The target is a DUF3293 domain-containing protein from a Planctomycetaceae bacterium.

Target sequence: MSGNHEFPSEYFRTLFRVDSQCPPWPACFAIVTACQTTGSRWPDSVNQLCDQRLYNWLLGCGLQPIRITGYSPDSGHAEPGWTVALELGLCCRLGHAFRQHAVYWVQADDLRVVCCAQPSQWRAVGSFRRRLRTIGRCADTATNPAPGWPTQFTVQ

Starting minibinder sequence: FRWRASREEARRLRREDAAASRGADEDREELDEFFDRIDEPAEDSGEEEQIELVDEFFELFDAIFRL

Predicted complex (target, then binder):
Amino acid sequence: MSGNHEFPSEYFRTLFRVDSQCPPWPACFAIVTACQTTGSRWPDSVNQLCDQRLYNWLLGCGLQPIRITGYSPDSGHAEPGWTVALELGLCCRLGHAFRQHAVYWVQADDLRVVCCAQPSQWRAVGSFRRRLRTIGRCADTATNPAPGWPTQFTVQ
Amino acid sequence: FRWRASREEARRLRREDAAASRGADEDREELDEFFDRIDEPAEDSGEEEQIELVDEFFELFDAIFRL
């Protein structure tokens, strides 16, 4: 049962860029970001370090994070992130620790947006796979990741 | 994720975050202080000092999230 939390409309139009259309997705996972690239932006070096440290922490947990970037098709604004195959409550604590408002949660193909501070507050977004886009030359939208963001942290 | 919100929604989200953190453990409060310093650096601080703050943040983060 979802609560009455109101998410900005941008959360329902977000698409996700990935390097491969069919990576080995976990059965359930969050998409967690550790950067501040919208609103009051941090310097690129700070964002890169936070992103790299989250990735390394996830590796230390024995996980295989897949690079996935949420972006707005309207503006091209983007938030690079990682898949996190941990329980939803812990994923929300991680996002909250990085001052994020929300994480996305994927269960099979069902996509939700979940408030980090209050995980009982969530909304259905729709099909995850219908929102996936592959980085490539033929994309109709701006699909390039933010400059300076390493893609080599993705575990194959 | 922290998508841009209307001014009214941004104010509401900050109030909800504050209310949710009321009664939060002391560790979360300490993590939040590092981001305050990153967002509002001292007058004479530079990018290298912000990088050091991120390193300090992750030392505390590792302690909090270690099983």
């Amino acid at each position: 049962m979802s609560g009455n939390h109101e998410f900005p409309s941008e959360y329902f139009r977000t698409l996700f860029r990935v390097d491969s259309q069919c990576p080995p997705w976990p059965a359930c996972f969050a998409i967690v970001t550790a950067c501040q690239t919208t609103g009051s932006r941090w310097p690129d070096s700070v964002n890169q370090l936070c992103d790299q440290r989250l990735y390394n922490w996830l590796l230390g947990c024995g996980l295989q994070p897949i690079r996935i970037t949420g972006y707005s098709p309207d503006s091209g604004h983007a938030e690079p992130g990682w898949t996190v195959a941990l329980e939803l409550g812990l994923c929300c604590r991680l996002g909250h620790a990085f001052r994020q408002h929300a994480v996305y949660w994927v269960q099979a193909d069902d996509l939700r947006v979940v408030c980090c501070a209050q995980p009982s507050q969530w909304r259905a977004v729709g099909s995850f796979r219908r929102r996936l886009r592959t980085i490539g030359r033929c994309a109709d939208t701006a699909t390039n990741p933010a400059p300076g963001w390493p893609t080599q942290f993705t575990v194959q | 994720f922290r998508w841009r919100a209307s001014r009214e929604e941004a104010r509401r989200l900050r109030r909800e975050d504050a209310a949710a953190s009321r009664g939060a453990d002391e560790d979360r409060e300490e993590l939040d202080e590092f981001f305050d310093r990153i967002d509002e650096p001292a007058e004479d601080s530079g990018e290298e000092e912000q990088i050091e703050l991120v390193d300090e943040f992750f030392e505390l983060f590792d302690a909090i999230f270690r099983l």

All structures and outcomes described here are computed predictions, and none has been confirmed by experiment.

Step 1 makes the change p.Ile38Trp in the binder's second helix, where the isoleucine rests against the target's Trp42. The variant is expected to be a weaker binder than the starting design, which is kept. It cannot be placed reliably on the target, so its contacts are unknown. Perhaps the bulky indole does not fit a space suited to a medium-sized hydrophobic side chain.

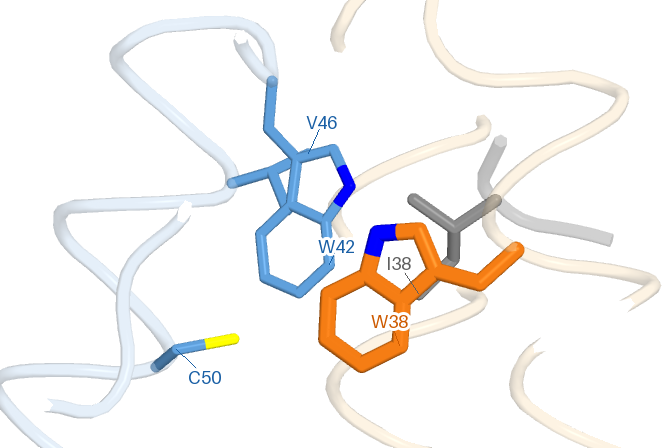
The change p.Ile38Trp is laid onto the earlier pose, with the old side chain in gray, the new one in orange and target residues Trp42, Val46 and Cys50 in blue. In every panel, a dashed line is a polar contact in that particular model; only those that persist from model to model count as bonds in the text.

Step 2 tries p.Trp3Pro in the binder's N-terminal loop. The tryptophan touches the target's Glu10, Tyr11, Thr14, Thr38, Gly70, Tyr71, Ser72 and His77, with hydrogen bonds to Thr14 and, through its backbone, Tyr11. The result is expected to be a much stronger binder and becomes the best design so far. Proline touches only the target's Glu10 and Tyr11, while binder Gln50 gains target Val46 and binder Phe1 leaves target Ile31 and Thr33. Since position 3 loses contacts, the benefit may come from proline stiffening the loop or letting it settle differently.

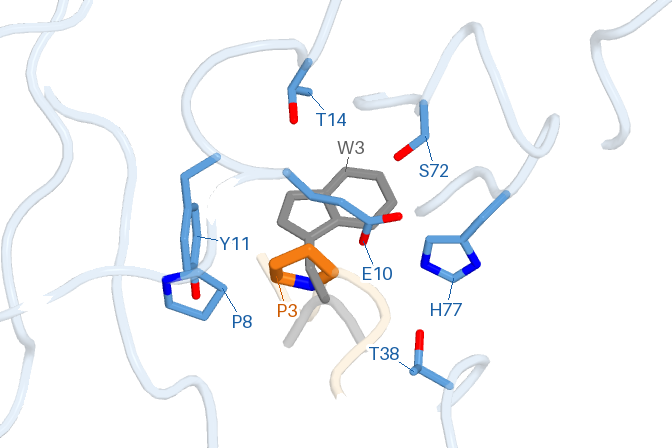
The change p.Trp3Pro is shown among target residues including Pro8, Glu10, Tyr11 and His77.

Step 3 introduces p.Glu47Val in the binder's third helix, replacing a glutamate that hydrogen-bonds to the target's Ser45. This is expected to be a much weaker binder than the best design so far, and the change is dropped. No dependable bound arrangement emerges. Valine lacks both the reach and the carboxylate of glutamate, which this site may need.

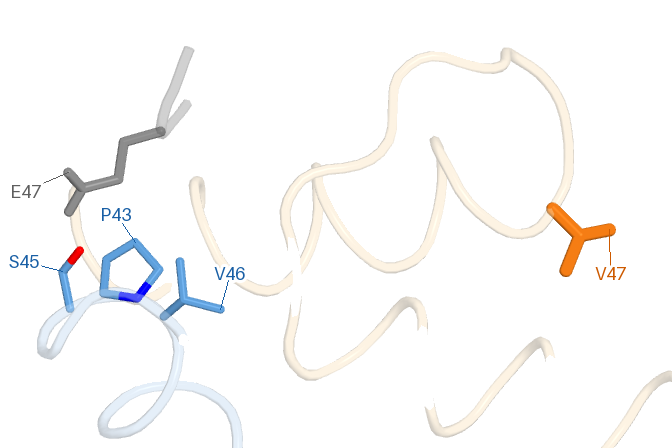
The change p.Glu47Val is overlaid on the earlier pose beside target Pro43, Ser45 and Val46.

Step 4, p.Phe58Met, alters a third-helix ring that lies against the target's Cys50, Arg53, Leu54 and Phe98. A much weaker binder is expected, so the phenylalanine stays. The variant's position on the target is uncertain. Methionine is also hydrophobic, but a flexible chain probably cannot fill this patch as a broad, rigid ring does.

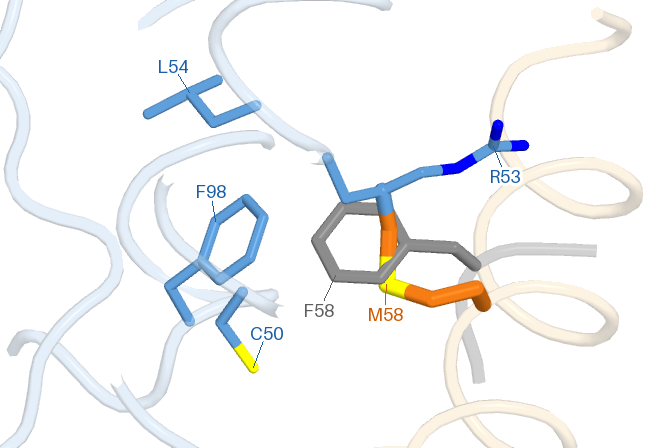
Target Cys50, Arg53, Leu54 and Phe98 surround p.Phe58Met.

Step 5 tests p.Glu47Thr, again at the glutamate bonded to the target's Ser45. The design is expected to be a much weaker binder and is set aside. Threonine makes no lasting contact with the target, and the binder shifts position. Its hydroxyl can form hydrogen bonds, but may sit too close to the backbone to reach the old partner.

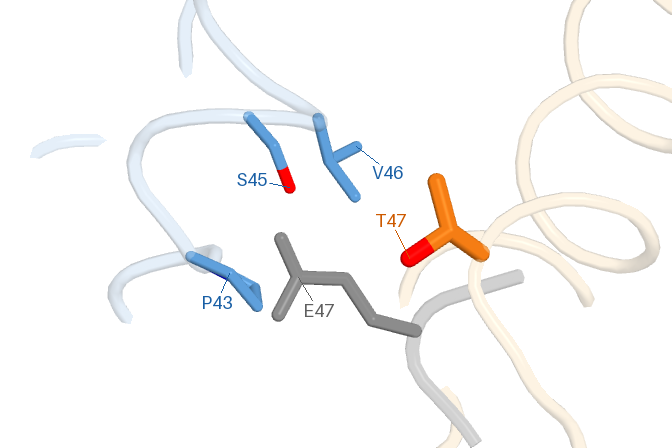
The change p.Glu47Thr appears with target Pro43, Ser45 and Val46.

Step 6 makes p.Leu31Ala in the second helix, where the leucine only grazes the target's Ala97. The prediction is for a much weaker binder, and leucine is retained. Alanine actually sits against target Ala97, so the contacts do not explain the loss. Leucine may instead support the packing of the binder's own helices.

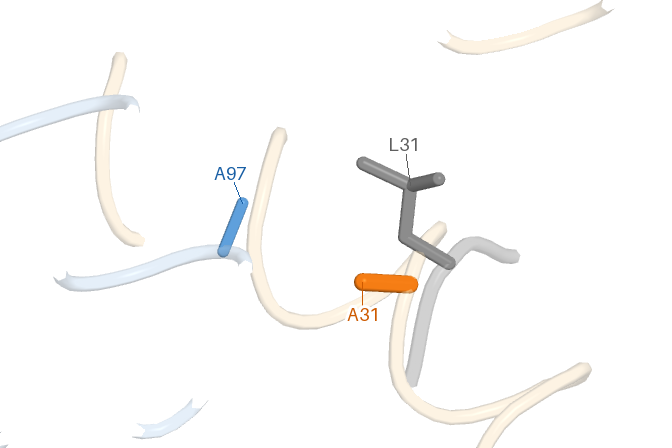
The change p.Leu31Ala is drawn next to target Ala97.

Step 7, p.Glu47Phe, puts an aromatic ring in place of the hydrogen-bond partner of the target's Ser45. It too is expected to be a much weaker binder, and it is discarded. The model finds no reliable placement for it. With small nonpolar, small polar and large aromatic replacements all faring poorly, glutamate's combination of length and charge seems to matter.

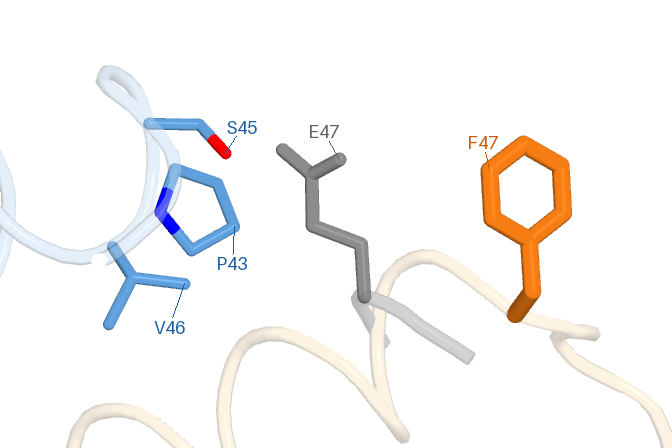
The change p.Glu47Phe is superimposed on the earlier pose near target Pro43, Ser45 and Val46.

Step 8 brings p.Arg14His to the first helix, where the arginine has no consistent contact with the target. This variant is expected to be a stronger binder, and the change is carried forward. Histidine lies against the target's Arg99 and hydrogen-bonds to it. Binder Arg2 also gains contacts with target Thr38 and the Arg99 backbone, and binder Ser21 meets target Ala117. A mostly neutral imidazole is plausibly a better neighbor for the target's arginine than another positive charge.

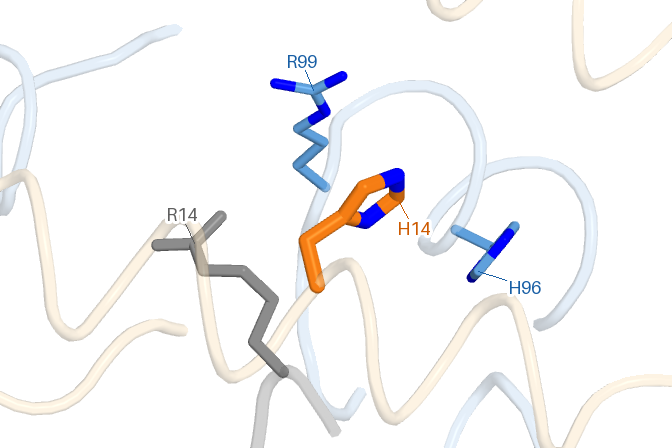
Target His96 and Arg99 are shown with p.Arg14His.

Step 9 applies p.Leu67Gln to the binder's C-terminal residue, which touches the target's Cys61. Predicted binding is about the same, and the change is not kept. Glutamine finds no steady partner, and binder Phe65 loses target Leu90. Meanwhile binder Leu31 settles on target Ala97 and binder Arg66 bonds to the backbone of target Gly60, so gains and losses may cancel.

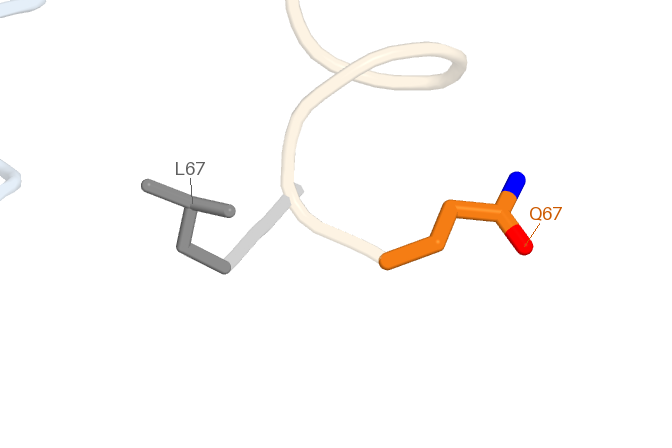
The change p.Leu67Gln is shown with the old binder laid onto the new pose and no target residue close enough to draw.

Step 10 is p.Arg4Pro, at a loop residue that holds the target's Glu10 through both a salt bridge and a backbone hydrogen bond. The variant is expected to be a weaker binder, so arginine remains. Proline touches target Glu10 and His77 but makes neither bond. Binder Arg7 gains target Ser40, while binder Phe35 and Asp39 lose their links to target Gln36 and Ser40, respectively. Proline has no backbone NH to donate, a likely part of the cost.

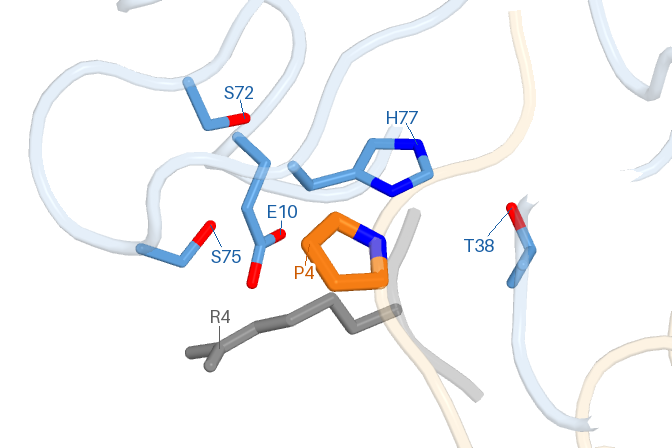
The change p.Arg4Pro is seen with target Glu10, Thr38, Ser72, Ser75 and His77.

Step 11 makes p.Phe61Lys in the third helix, where the ring nestles among the target's Trp57, Leu94, Ala97 and Phe98. A much weaker binder is expected, and the change is rejected. No trustworthy complex is predicted. Lysine probably suffers both from losing the ring's surface and from bringing a charge into a hydrophobic patch.

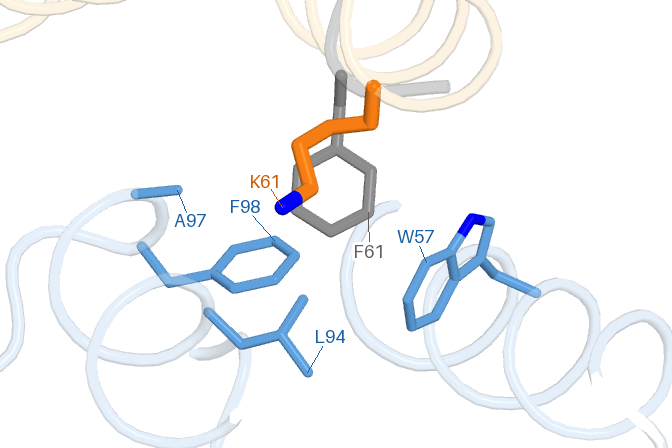
Target Trp57, Leu94, Ala97 and Phe98 frame p.Phe61Lys.

Step 12 tries p.Arg4Ser, at the arginine with a salt bridge and a backbone bond to the target's Glu10. The design is expected to be about as strong a binder as the best design so far, which stands. Serine keeps the backbone bond and adds hydrogen bonds to target Glu10 and Ser75, and binder Arg2 gains contacts with target His77 and Glu79. Set beside the proline result, this suggests that the backbone bond matters more than the charge.

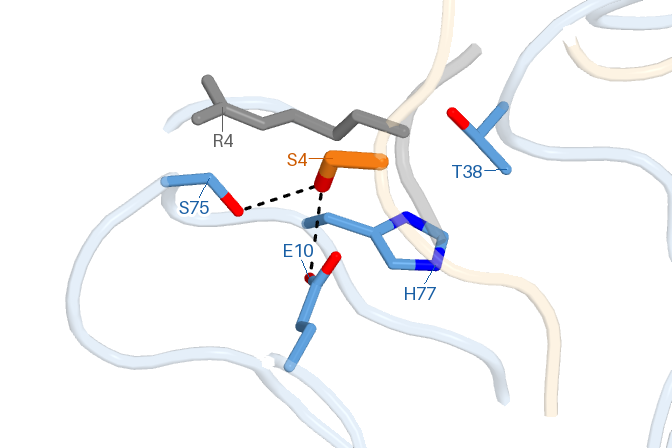
The change p.Arg4Ser is drawn with target Glu10, Thr38, Ser75 and His77.

Step 13, p.Ala5Leu, enlarges a loop residue whose backbone hydrogen-bonds to that of the target's Gly39. It is expected to be a stronger binder and becomes the best design so far. Leucine keeps that bond and adds no target contact of its own, but the backbone of binder Pro3 now bonds to target Thr38, and binder Arg4 reaches target His77. The effect appears indirect, perhaps through the way the loop is seated.

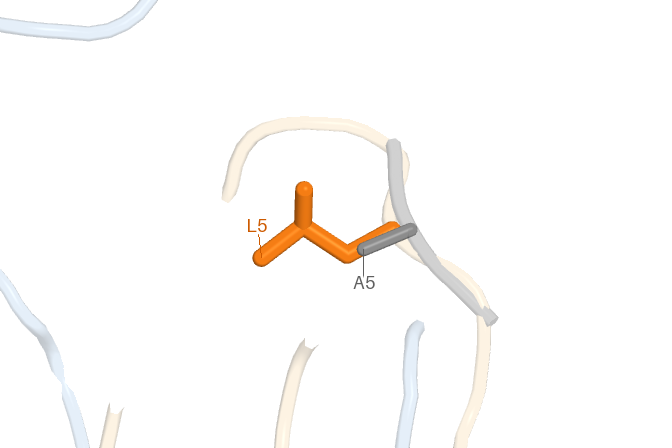
The change p.Ala5Leu is shown with no target residue near enough to draw.

Step 14 introduces p.Asp27Asn at a second-helix position with no regular target partner. The variant is expected to be neither a stronger nor a weaker binder, and it is not adopted. Asparagine also stays clear of the target, which may be why the charge matters little. Elsewhere, binder Arg4 and Arg28 add contacts with target Glu10 and His96, respectively, and binder Phe65 loses target Leu90.

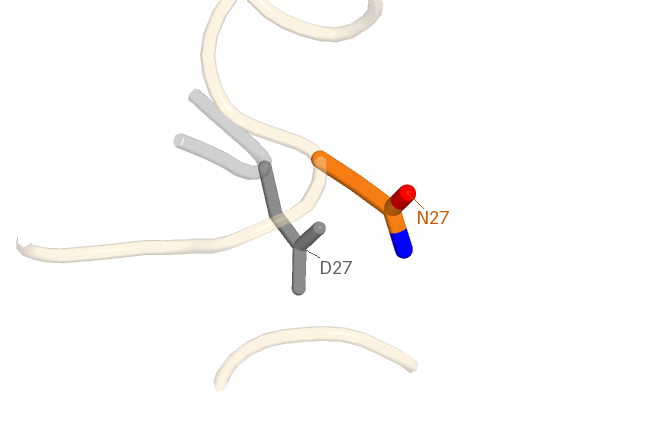
The change p.Asp27Asn appears without any nearby target residue.

Step 15 tests p.Ile38Thr, at the isoleucine lying against the target's Trp42. This is expected to be a much weaker binder, so isoleucine stays. A backbone hydrogen bond to target Trp42 replaces the packing. Binder Phe34, Asp39 and Gln50 gain contacts, but binder Arg2 loses its salt bridge to target Glu79, and binder Pro3 loses target Pro8 and Thr38. Together with the tryptophan result, this points to a need for both moderate size and hydrophobicity.

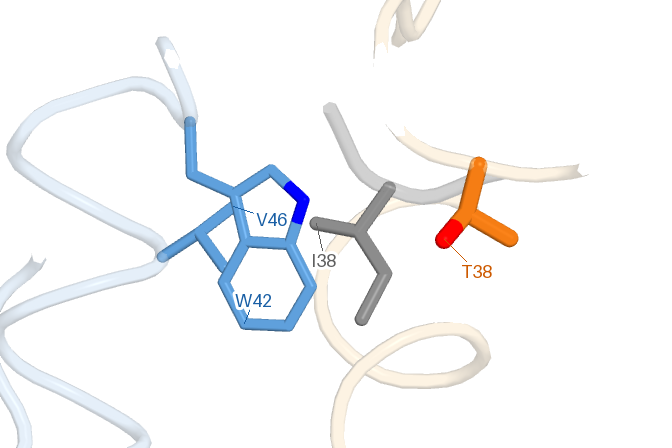
Target Trp42 and Val46 are shown beside p.Ile38Thr.

Step 16 makes p.Phe61Leu, at the ring that contacts the target's Trp57, Leu94, Ala97 and Phe98. The expectation is a much weaker binder, and the change is dropped. Leucine keeps all those partners except Ala97. Distant contacts also rearrange: binder Asp27 gains a salt bridge to target Arg93, for example, while the N-terminal loop loses backbone bonds to target Thr38 and Gly39. Hydrophobicity alone seems insufficient, and the full ring may help position the whole binder.

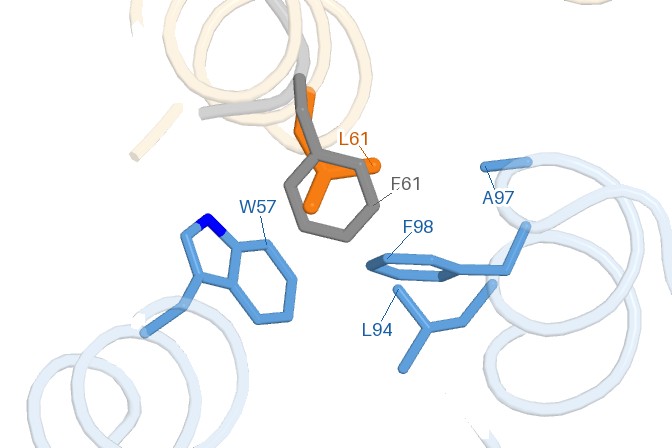
The change p.Phe61Leu sits among target Trp57, Leu94, Ala97 and Phe98.

Step 17, p.Ile64Leu, alters a third-helix residue that just brushes the target's Arg93. An equally strong binder is expected, more or less, and the best design so far is unchanged. Leucine makes the same glancing contact, so this peripheral site probably does not distinguish the two isomers.

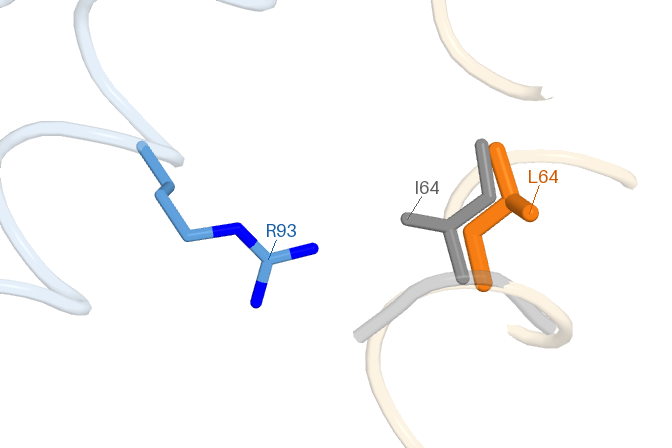
The change p.Ile64Leu is drawn near target Arg93.

Step 18 applies p.Leu67Glu to the terminal leucine, which now touches the target's Cys61, Leu86 and Leu90. Expected binding hardly moves, and leucine is kept. Glutamate makes no persistent target contact, and binder Arg28 loses its hydrogen bond to target His96. As with glutamine, packing at this presumably mobile chain end seems to be worth little.

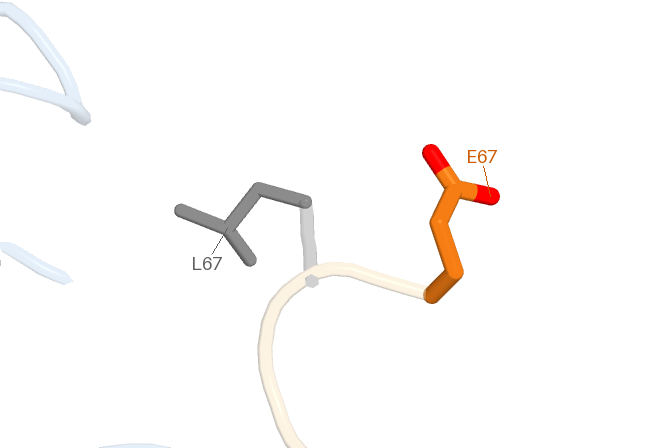
The change p.Leu67Glu is shown with the old binder superimposed on the new pose and no target residue in drawing range.

Step 19 tries p.Arg28Gln in the second helix, where the arginine lies against the target's His96 and hydrogen-bonds to it. The variant is expected to be a stronger binder, and the change is kept. Glutamine retains the packing without the hydrogen bond. Binder Arg2 gains a bond to the backbone of target Thr33 and loses its own backbone bond to target Glu79, and binder Phe35 meets target Ser40. These contacts do not clearly explain the gain, though removing a positive charge near the target's Arg93 and Arg99 may help.

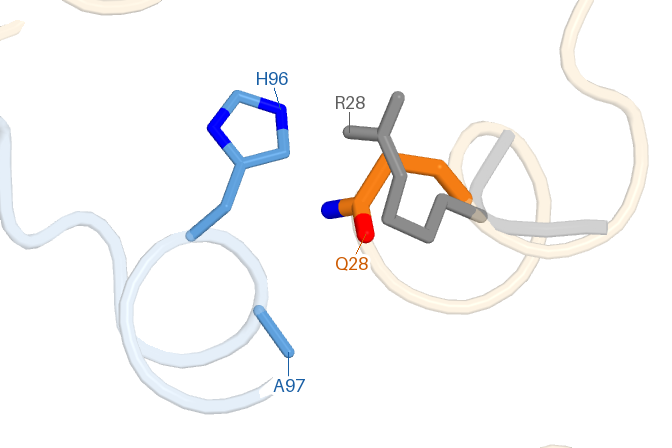
Target His96 and Ala97 accompany p.Arg28Gln.

The best design overall carries p.Trp3Pro + p.Ala5Leu + p.Arg14His + p.Arg28Gln. Its interface is confidently predicted, and it is expected to be a much stronger binder than the starting design.

Final sequence: FRPRLSREEARRLHREDAAASRGADEDQEELDEFFDRIDEPAEDSGEEEQIELVDEFFELFDAIFRL

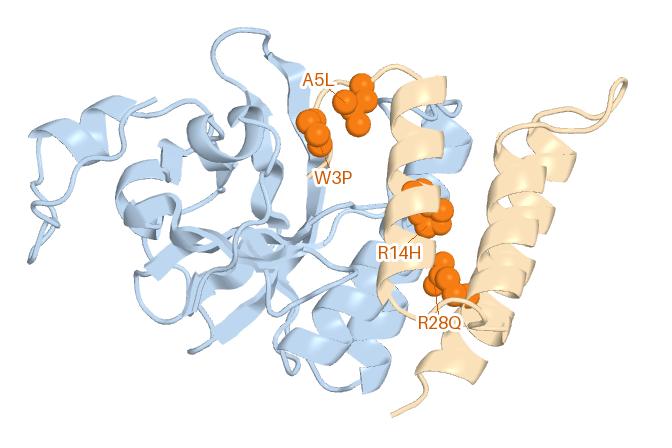
The whole final complex is shown with the target in pale blue, the binder in pale orange and the side chains that differ from the start as orange spheres.

Against this target, the predictions favor aromatic rings at binder positions 58 and 61, covering the hydrophobic surface around the target's Leu54, Trp57, Leu94 and Phe98. Even methionine at 58 or leucine at 61 is a poor substitute. They also favor a medium-sized hydrophobic residue, isoleucine, at binder position 38 against target Trp42, and glutamate at 47 to reach target Ser45. Binder Leu31 is best not trimmed to alanine, however marginal its contact looks.

Around the target's His96 and Arg99, the predictions prefer neutral polar side chains, binder His14 and Gln28, to arginines. Binder Asp32 and Asp36 form salt bridges with target Arg99, although no step tests them.

In the binder's N-terminal loop, they favor proline at 3 and leucine at 5, with Phe1 ending up on much of the surface that Trp3 first covered. Position 4 accepts arginine or serine, both of which keep the backbone bond to target Glu10, whereas proline there is best avoided. Binder positions 27, 64 and 67 tolerate the changes tried with little effect on predicted binding.